Interviewer: A lysine at the end of a target helix meets side chains from two of the starting nanobody's loops. The target is an ArsR family regulatory protein from Thiotrichales bacteria.

Target sequence: MSSITNFLKVISDKNRLIILYVLNKNTLCVCDIQKLISLTQGALSIQLKNLVTTGLLESFKQGKWVFYKLDKNIPKYQLNILNELFKQVDKDEEVQQIISRLEISEICKI

Starting nanobody: QVQLVESGGGLVQPGRSLRLSCAASGYTLSGFYGAWYRQAPGKQRELVASIGALDNIDYADSVKGRFTISRDNGKNTVYLQMNSLKPEDTAVYYCNVNAFRYWGQGTQVTVSS

Co-folded model of the target and the binder:
Amino acid sequence: MSSITNFLKVISDKNRLIILYVLNKNTLCVCDIQKLISLTQGALSIQLKNLVTTGLLESFKQGKWVFYKLDKNIPKYQLNILNELFKQVDKDEEVQQIISRLEISEICKI
Amino acid sequence: QVQLVESGGGLVQPGRSLRLSCAASGYTLSGFYGAWYRQAPGKQRELVASIGALDNIDYADSVKGRFTISRDNGKNTVYLQMNSLKPEDTAVYYCNVNAFRYWGQGTQVTVSS
């Protein structure tokens, strides 16, 4: 039960859910994620650490940049729940405006 | 430069099948999002099927059980197998990859007796 309730607590945050939604569709570096989320650098770092610690994201370095993607080991039931939530996020006009303006940095391309 | 080329559309009778292909050039599709959208005349574009970075698949309710999305990383291609086609499936079908950044020009599917 603790892993289930911890998962639910993590995904109940708007910024964390948007990060997960976009990373289902991309692998992004910190600078591109920061363009999507109106948070201070410190606050964004805390959100990303939380998502990594809970097993929803993994990170890797390429050159001097840190990239994030969905963790390949997300339990199947958690990925199924996320996918249902992403259907609702797809319909959110604020989110769609944000991602429609995303410019992926040339340096941050894999 | 990235290009997406849809193919496989056409005119078919109800109950028949079509397989749409979306071949990417200038970009590698491995491990990335792929989706099919459709737009009928006078309607908004709607999601038909998607396959996410972890192969998590989603379908519109109207196509569940009839359509299958897949990705062939070796061929850099996303497919949509459309079985048991109905007149209401008539639309221009668009391929989308990589977080809505790349779109194909569309392929027409017409289901008519």

With each chain numbered sequentially, where does the binder sit?

Designer: That lysine is the target's Lys25, touched by CDR1 and CDR3, while CDR2 reaches from Asn24 to Leu79 and Lys87. All structures and changes in binding here are computed, not measured. The best design so far serves as the template.

Interviewer: What about glutamate in place of the binder's Tyr33, with proline in place of Asp58?

Designer: Predicted affinity falls sharply. In the template, Tyr33 rests against the target's Lys25 and Asp58 forms a salt bridge with its Lys87. The variant has no reliable pose, so neither loss can be singled out.

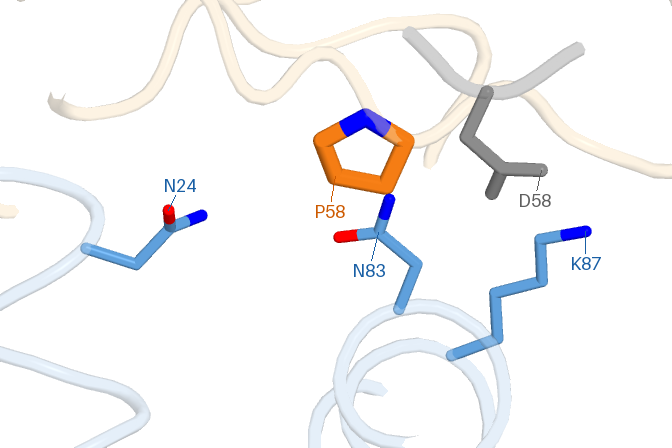
Proline in place of Asp58 near the target's Asn24, Asn83 and Lys87, with the old side chain gray, the new orange and target residues blue. Each close-up shows one of several predicted models, with close polar atoms joined by dashes; the discussion ignores those that don't recur across predictions.

Interviewer: Phenylalanine in place of Tyr33, and histidine in place of Leu54?

Designer: The predicted effect is strongly negative, and the pose is uncertain. Leu54, in CDR2, nestles among the target's Leu70, Asp71, Lys72 and Leu79, where a polar ring may fit poorly. Tyr33 also loses its hydroxyl.

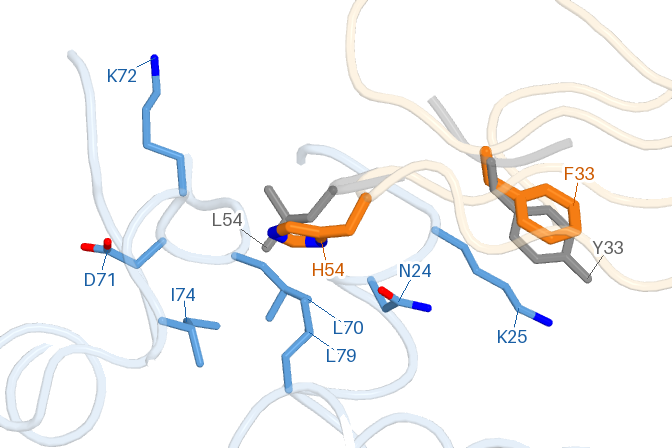
Histidine in place of Leu54 and phenylalanine in place of Tyr33, with the target's Lys25, Leu70 and Leu79.

Interviewer: Isoleucine in place of Leu54, and serine in place of Arg101?

Designer: Predicted affinity is about level, so the template stays. Isoleucine keeps the target's Leu70, Lys72 and Leu79, though not Asp71, suggesting a similar aliphatic side chain is tolerated. Serine gives up only a faint contact with the target's Ile104.

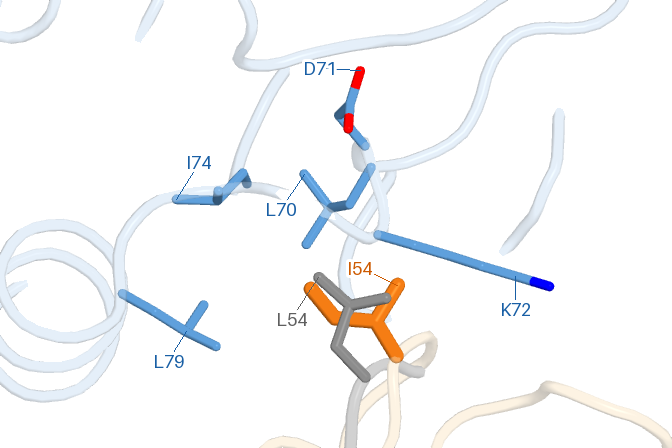
Isoleucine in place of Leu54, beside the target's Leu70, Lys72 and Leu79.

Interviewer: Histidine in place of Tyr33, and tyrosine in place of Phe100?

Designer: By the model, this variant is less likely to bind. Both original rings touch the target's Lys25, and Phe100, in CDR3, also meets its Ile99. More polar rings might suit those surfaces less, but no dependable pose emerges.

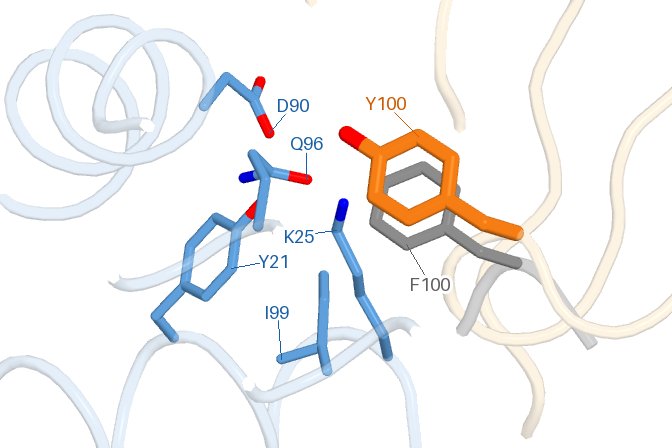
Tyrosine in place of Phe100, laid onto the template's pose, near the target's Lys25, Gln96 and Ile99.

Interviewer: Serine in place of Gly52, and glutamine in place of Asp58?

Designer: Predicted affinity falls. Gly52 grazes the target's Asn24, where a side chain could crowd CDR2, and glutamine lacks the charge that pairs with Lys87. With the pose unresolved, both explanations are guesses.

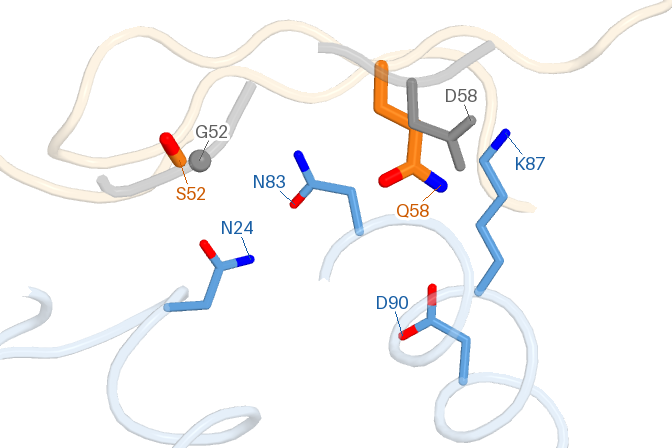
Glutamine in place of Asp58 and serine in place of Gly52, with the target's Asn24 and Lys87.

Interviewer: Proline in place of Tyr33, and glutamine in place of Arg101?

Designer: The model makes binding far less likely and cannot place the binder reliably. Arg101 only brushes the target, so I suspect the proline, which removes the ring against the target's Lys25 and constrains the backbone.

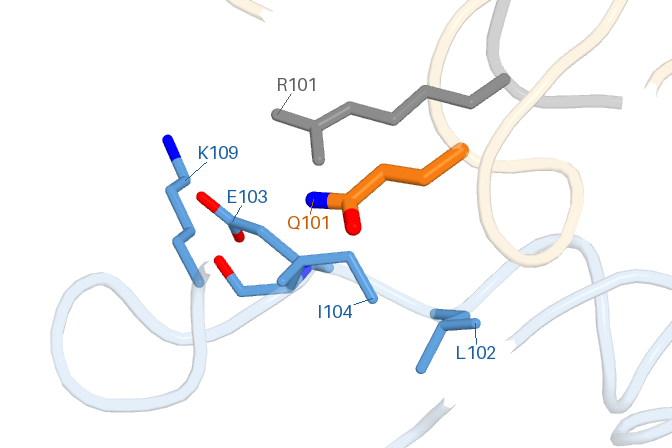
Glutamine in place of Arg101, near the target's Leu102, Glu103 and Ile104.

Interviewer: Aspartate in place of Leu54, and leucine in place of Ile57?

Designer: There is a large negative predicted effect, with no trustworthy pose. Ile57 hardly reaches the target's Asn83. The likelier cost is putting a negative charge between the target's Leu70 and Leu79, close to its Asp71.

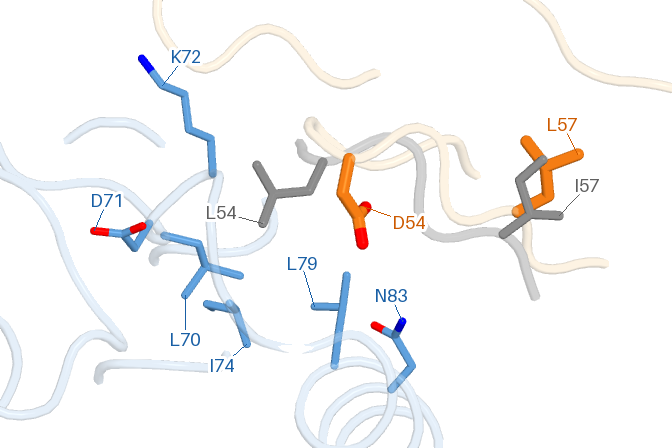
Aspartate in place of Leu54 and leucine in place of Ile57, with the target's Leu70, Asp71, Leu79 and Asn83.

Interviewer: Leucine in place of Ala99, and glutamine in place of Arg101?

Designer: Predicted affinity rises greatly, and this becomes the template. Alanine touches only the target's Lys25, whereas leucine also reaches its Val22, Asn26, Leu28, Ile99 and Leu102, apparently filling a largely hydrophobic hollow. Glutamine settles against the target's Ser100, so the gain may be shared.

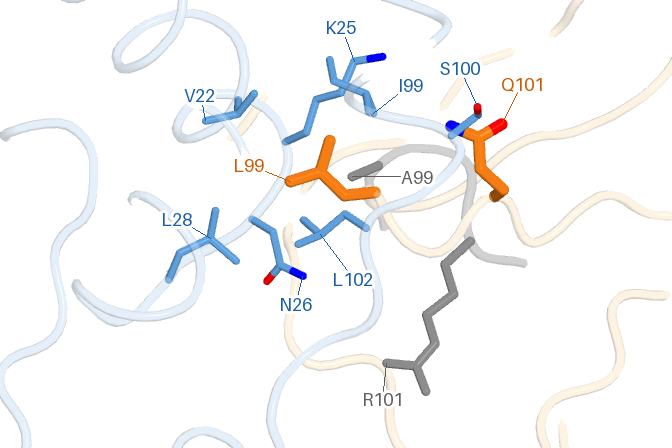
Leucine in place of Ala99 and glutamine in place of Arg101, with the target's Val22, Leu28, Ile99, Ser100 and Leu102.

Interviewer: Glutamine in place of Tyr33, and alanine in place of Leu54?

Designer: Predicted affinity drops steeply, leaving the pose in doubt. Glutamine offers the target's Lys25 no aromatic face, and alanine is probably too short to span its Leu70 and Leu79.

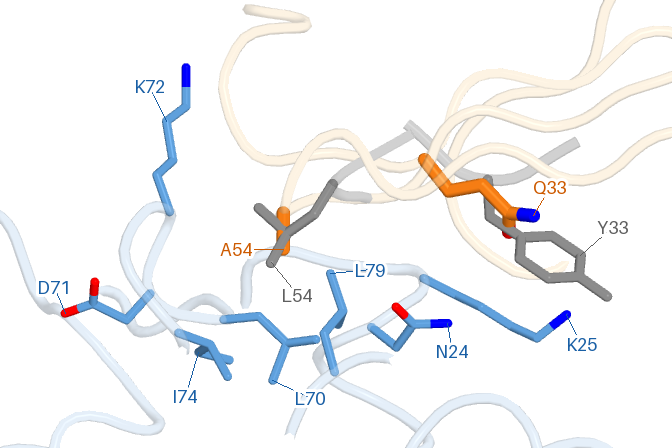
Alanine in place of Leu54 and glutamine in place of Tyr33, with the target's Lys25, Leu70 and Leu79.

Interviewer: Phenylalanine in place of Leu54, and leucine in place of Ile57?

Designer: This variant is much less likely to bind, by the model, and its placement is unclear. Phenylalanine is hydrophobic but may be too bulky beside the target's Leu70 and Leu79. The edit at 57 could also contribute.

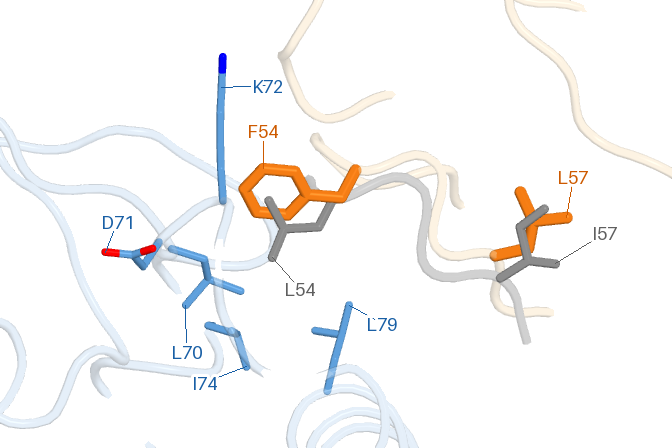
Phenylalanine in place of Leu54 and leucine in place of Ile57, near the target's Leu70, Ile74 and Leu79.

Interviewer: Aspartate in place of Phe32, and isoleucine in place of Leu99?

Designer: The predicted effect is positive, so both edits carry forward. Isoleucine stays in the hollow, losing the target's Leu28 but gaining a backbone hydrogen bond with its Asn26. The binder's Gln101 now hydrogen bonds to the target's Gln96. Position 32 only skims the surface before and after, so the CDR3 changes seem the likelier cause.

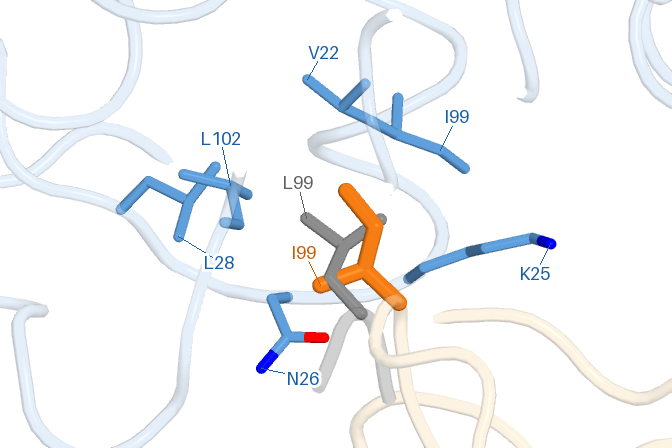
Isoleucine in place of Leu99, among the target's Val22, Asn26, Ile99 and Leu102.

Interviewer: Phenylalanine in place of Tyr33, and methionine in place of Phe100?

Designer: Predicted affinity falls a long way. Phe100 by now lies along the target's Leu102, Glu103, Ile104 and Ile107. Methionine keeps those neighbours and Phe33 still meets Lys25. The binder's Asn56 slips off the target's Asn83, but the contacts hardly explain so large a loss.

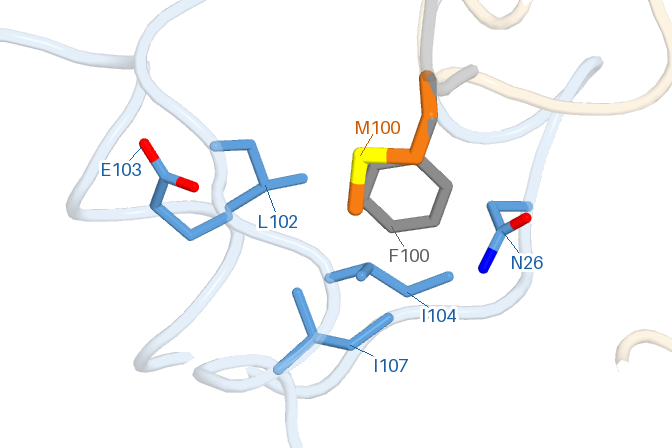
Methionine in place of Phe100, beside the target's Leu102, Glu103, Ile104 and Ile107.

Interviewer: Tryptophan in place of Tyr33, and phenylalanine in place of Leu54?

Designer: Binding becomes far less likely in the model. Tryptophan touches the target's Asn24 as well as Lys25, while phenylalanine loses Leu79. The binder's Ala53 also loses its backbone hydrogen bonding to Asn24, suggesting that the larger rings displace CDR2.

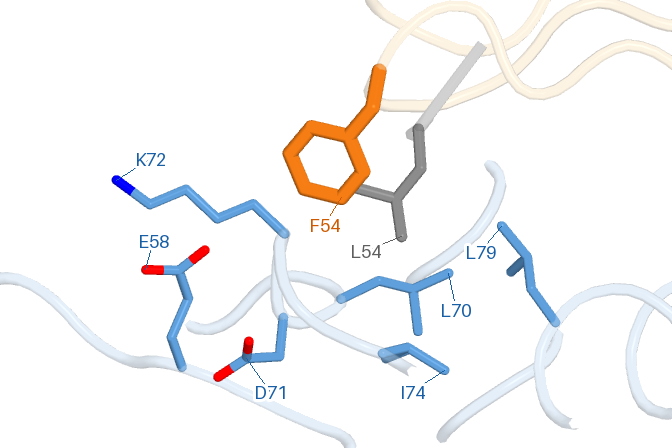
Phenylalanine in place of Leu54, with the target's Leu70, Asp71, Lys72 and Leu79.

Interviewer: Alanine in place of Gly26, and leucine in place of Asp58?

Designer: Predicted affinity rises, giving a new template. Asp58 pairs with the target's Lys87 but also sits near its negatively charged Glu84. Leucine plausibly relieves that repulsion while lying against Asn83 and Lys87. The binder's Asp61 takes over the salt bridge, and Ile57 gains a backbone hydrogen bond to Asn83. Position 26 makes no lasting contact either way, though an indirect effect is possible.

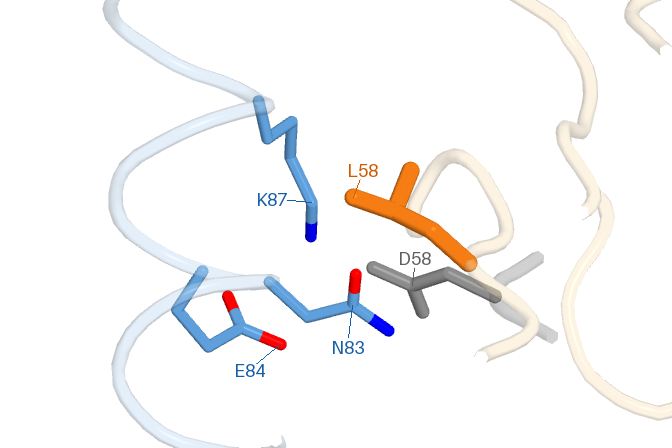
Leucine in place of Asp58, beside the target's Asn83, Glu84 and Lys87.

Interviewer: Tyrosine in place of the binder's Ile99, and valine in place of Phe100?

Designer: The predicted effect is heavily negative. Tyrosine keeps the same neighbours but loses the backbone hydrogen bond with the target's Asn26. Valine, presumably too short, leaves the target's Leu102 to Ile107 stretch, and Gln101 loses its bond to Gln96.

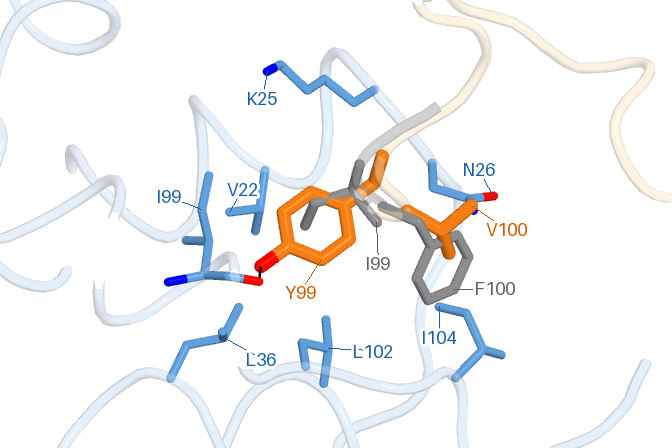
Tyrosine in place of Ile99 and valine in place of Phe100, with the target's Val22, Asn26, Leu102 and Ile104.

Interviewer: Lysine in place of Tyr27, and arginine in place of Asn98?

Designer: Predicted affinity falls. Tyr27, in CDR1, covers the target's Ile104, and lysine loses that hydrophobic contact. Arginine, like asparagine, only grazes the target's Asn26, and brings positive charge near its Lys25, which may also cost something.

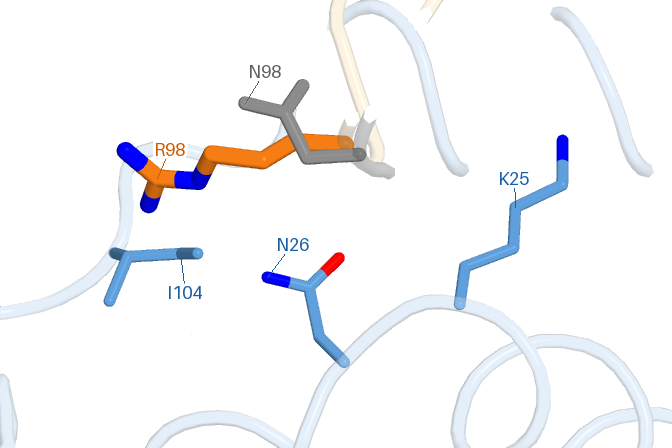
Arginine in place of Asn98, near the target's Lys25, Asn26 and Ile104.

Interviewer: Which design comes out best overall?

Designer: The template carrying Ala26, Asp32, Leu58, Ile99 and Gln101. Its predicted affinity is far above the start's, and its modelled interface is confident.

Final nanobody: QVQLVESGGGLVQPGRSLRLSCAASAYTLSGDYGAWYRQAPGKQRELVASIGALDNILYADSVKGRFTISRDNGKNTVYLQMNSLKPEDTAVYYCNVNIFQYWGQGTQVTVSS

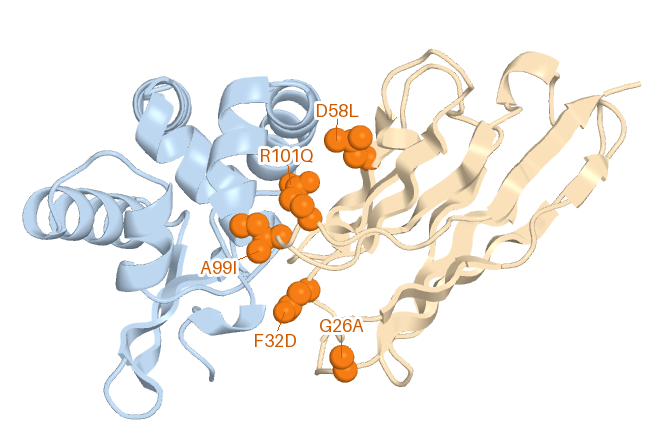
The final complex, with the target pale blue, the binder pale orange and side chains that differ from the start as orange spheres.

Interviewer: What does this target want from a binder?

Designer: The predictions favor branched aliphatic side chains at three binder positions: isoleucine or leucine at 99 in the hollow by the target's Val22 and Leu102, leucine or isoleucine at 54 against its Leu70 and Leu79, and leucine at 58 by its Lys87, with Asp61 supplying the salt bridge. They favor keeping Tyr33 against the target's Lys25, and Phe100 and Tyr27 against its Ile104. Hydrogen bonds to the target's Asn24, Asn26, Asn83 and Gln96 complete the site.

Since every edit comes paired, the cautions are inferences: avoid polar, tiny or aromatic side chains at 54, tyrosine at 99, and replacing the rings at 27, 33 or 100.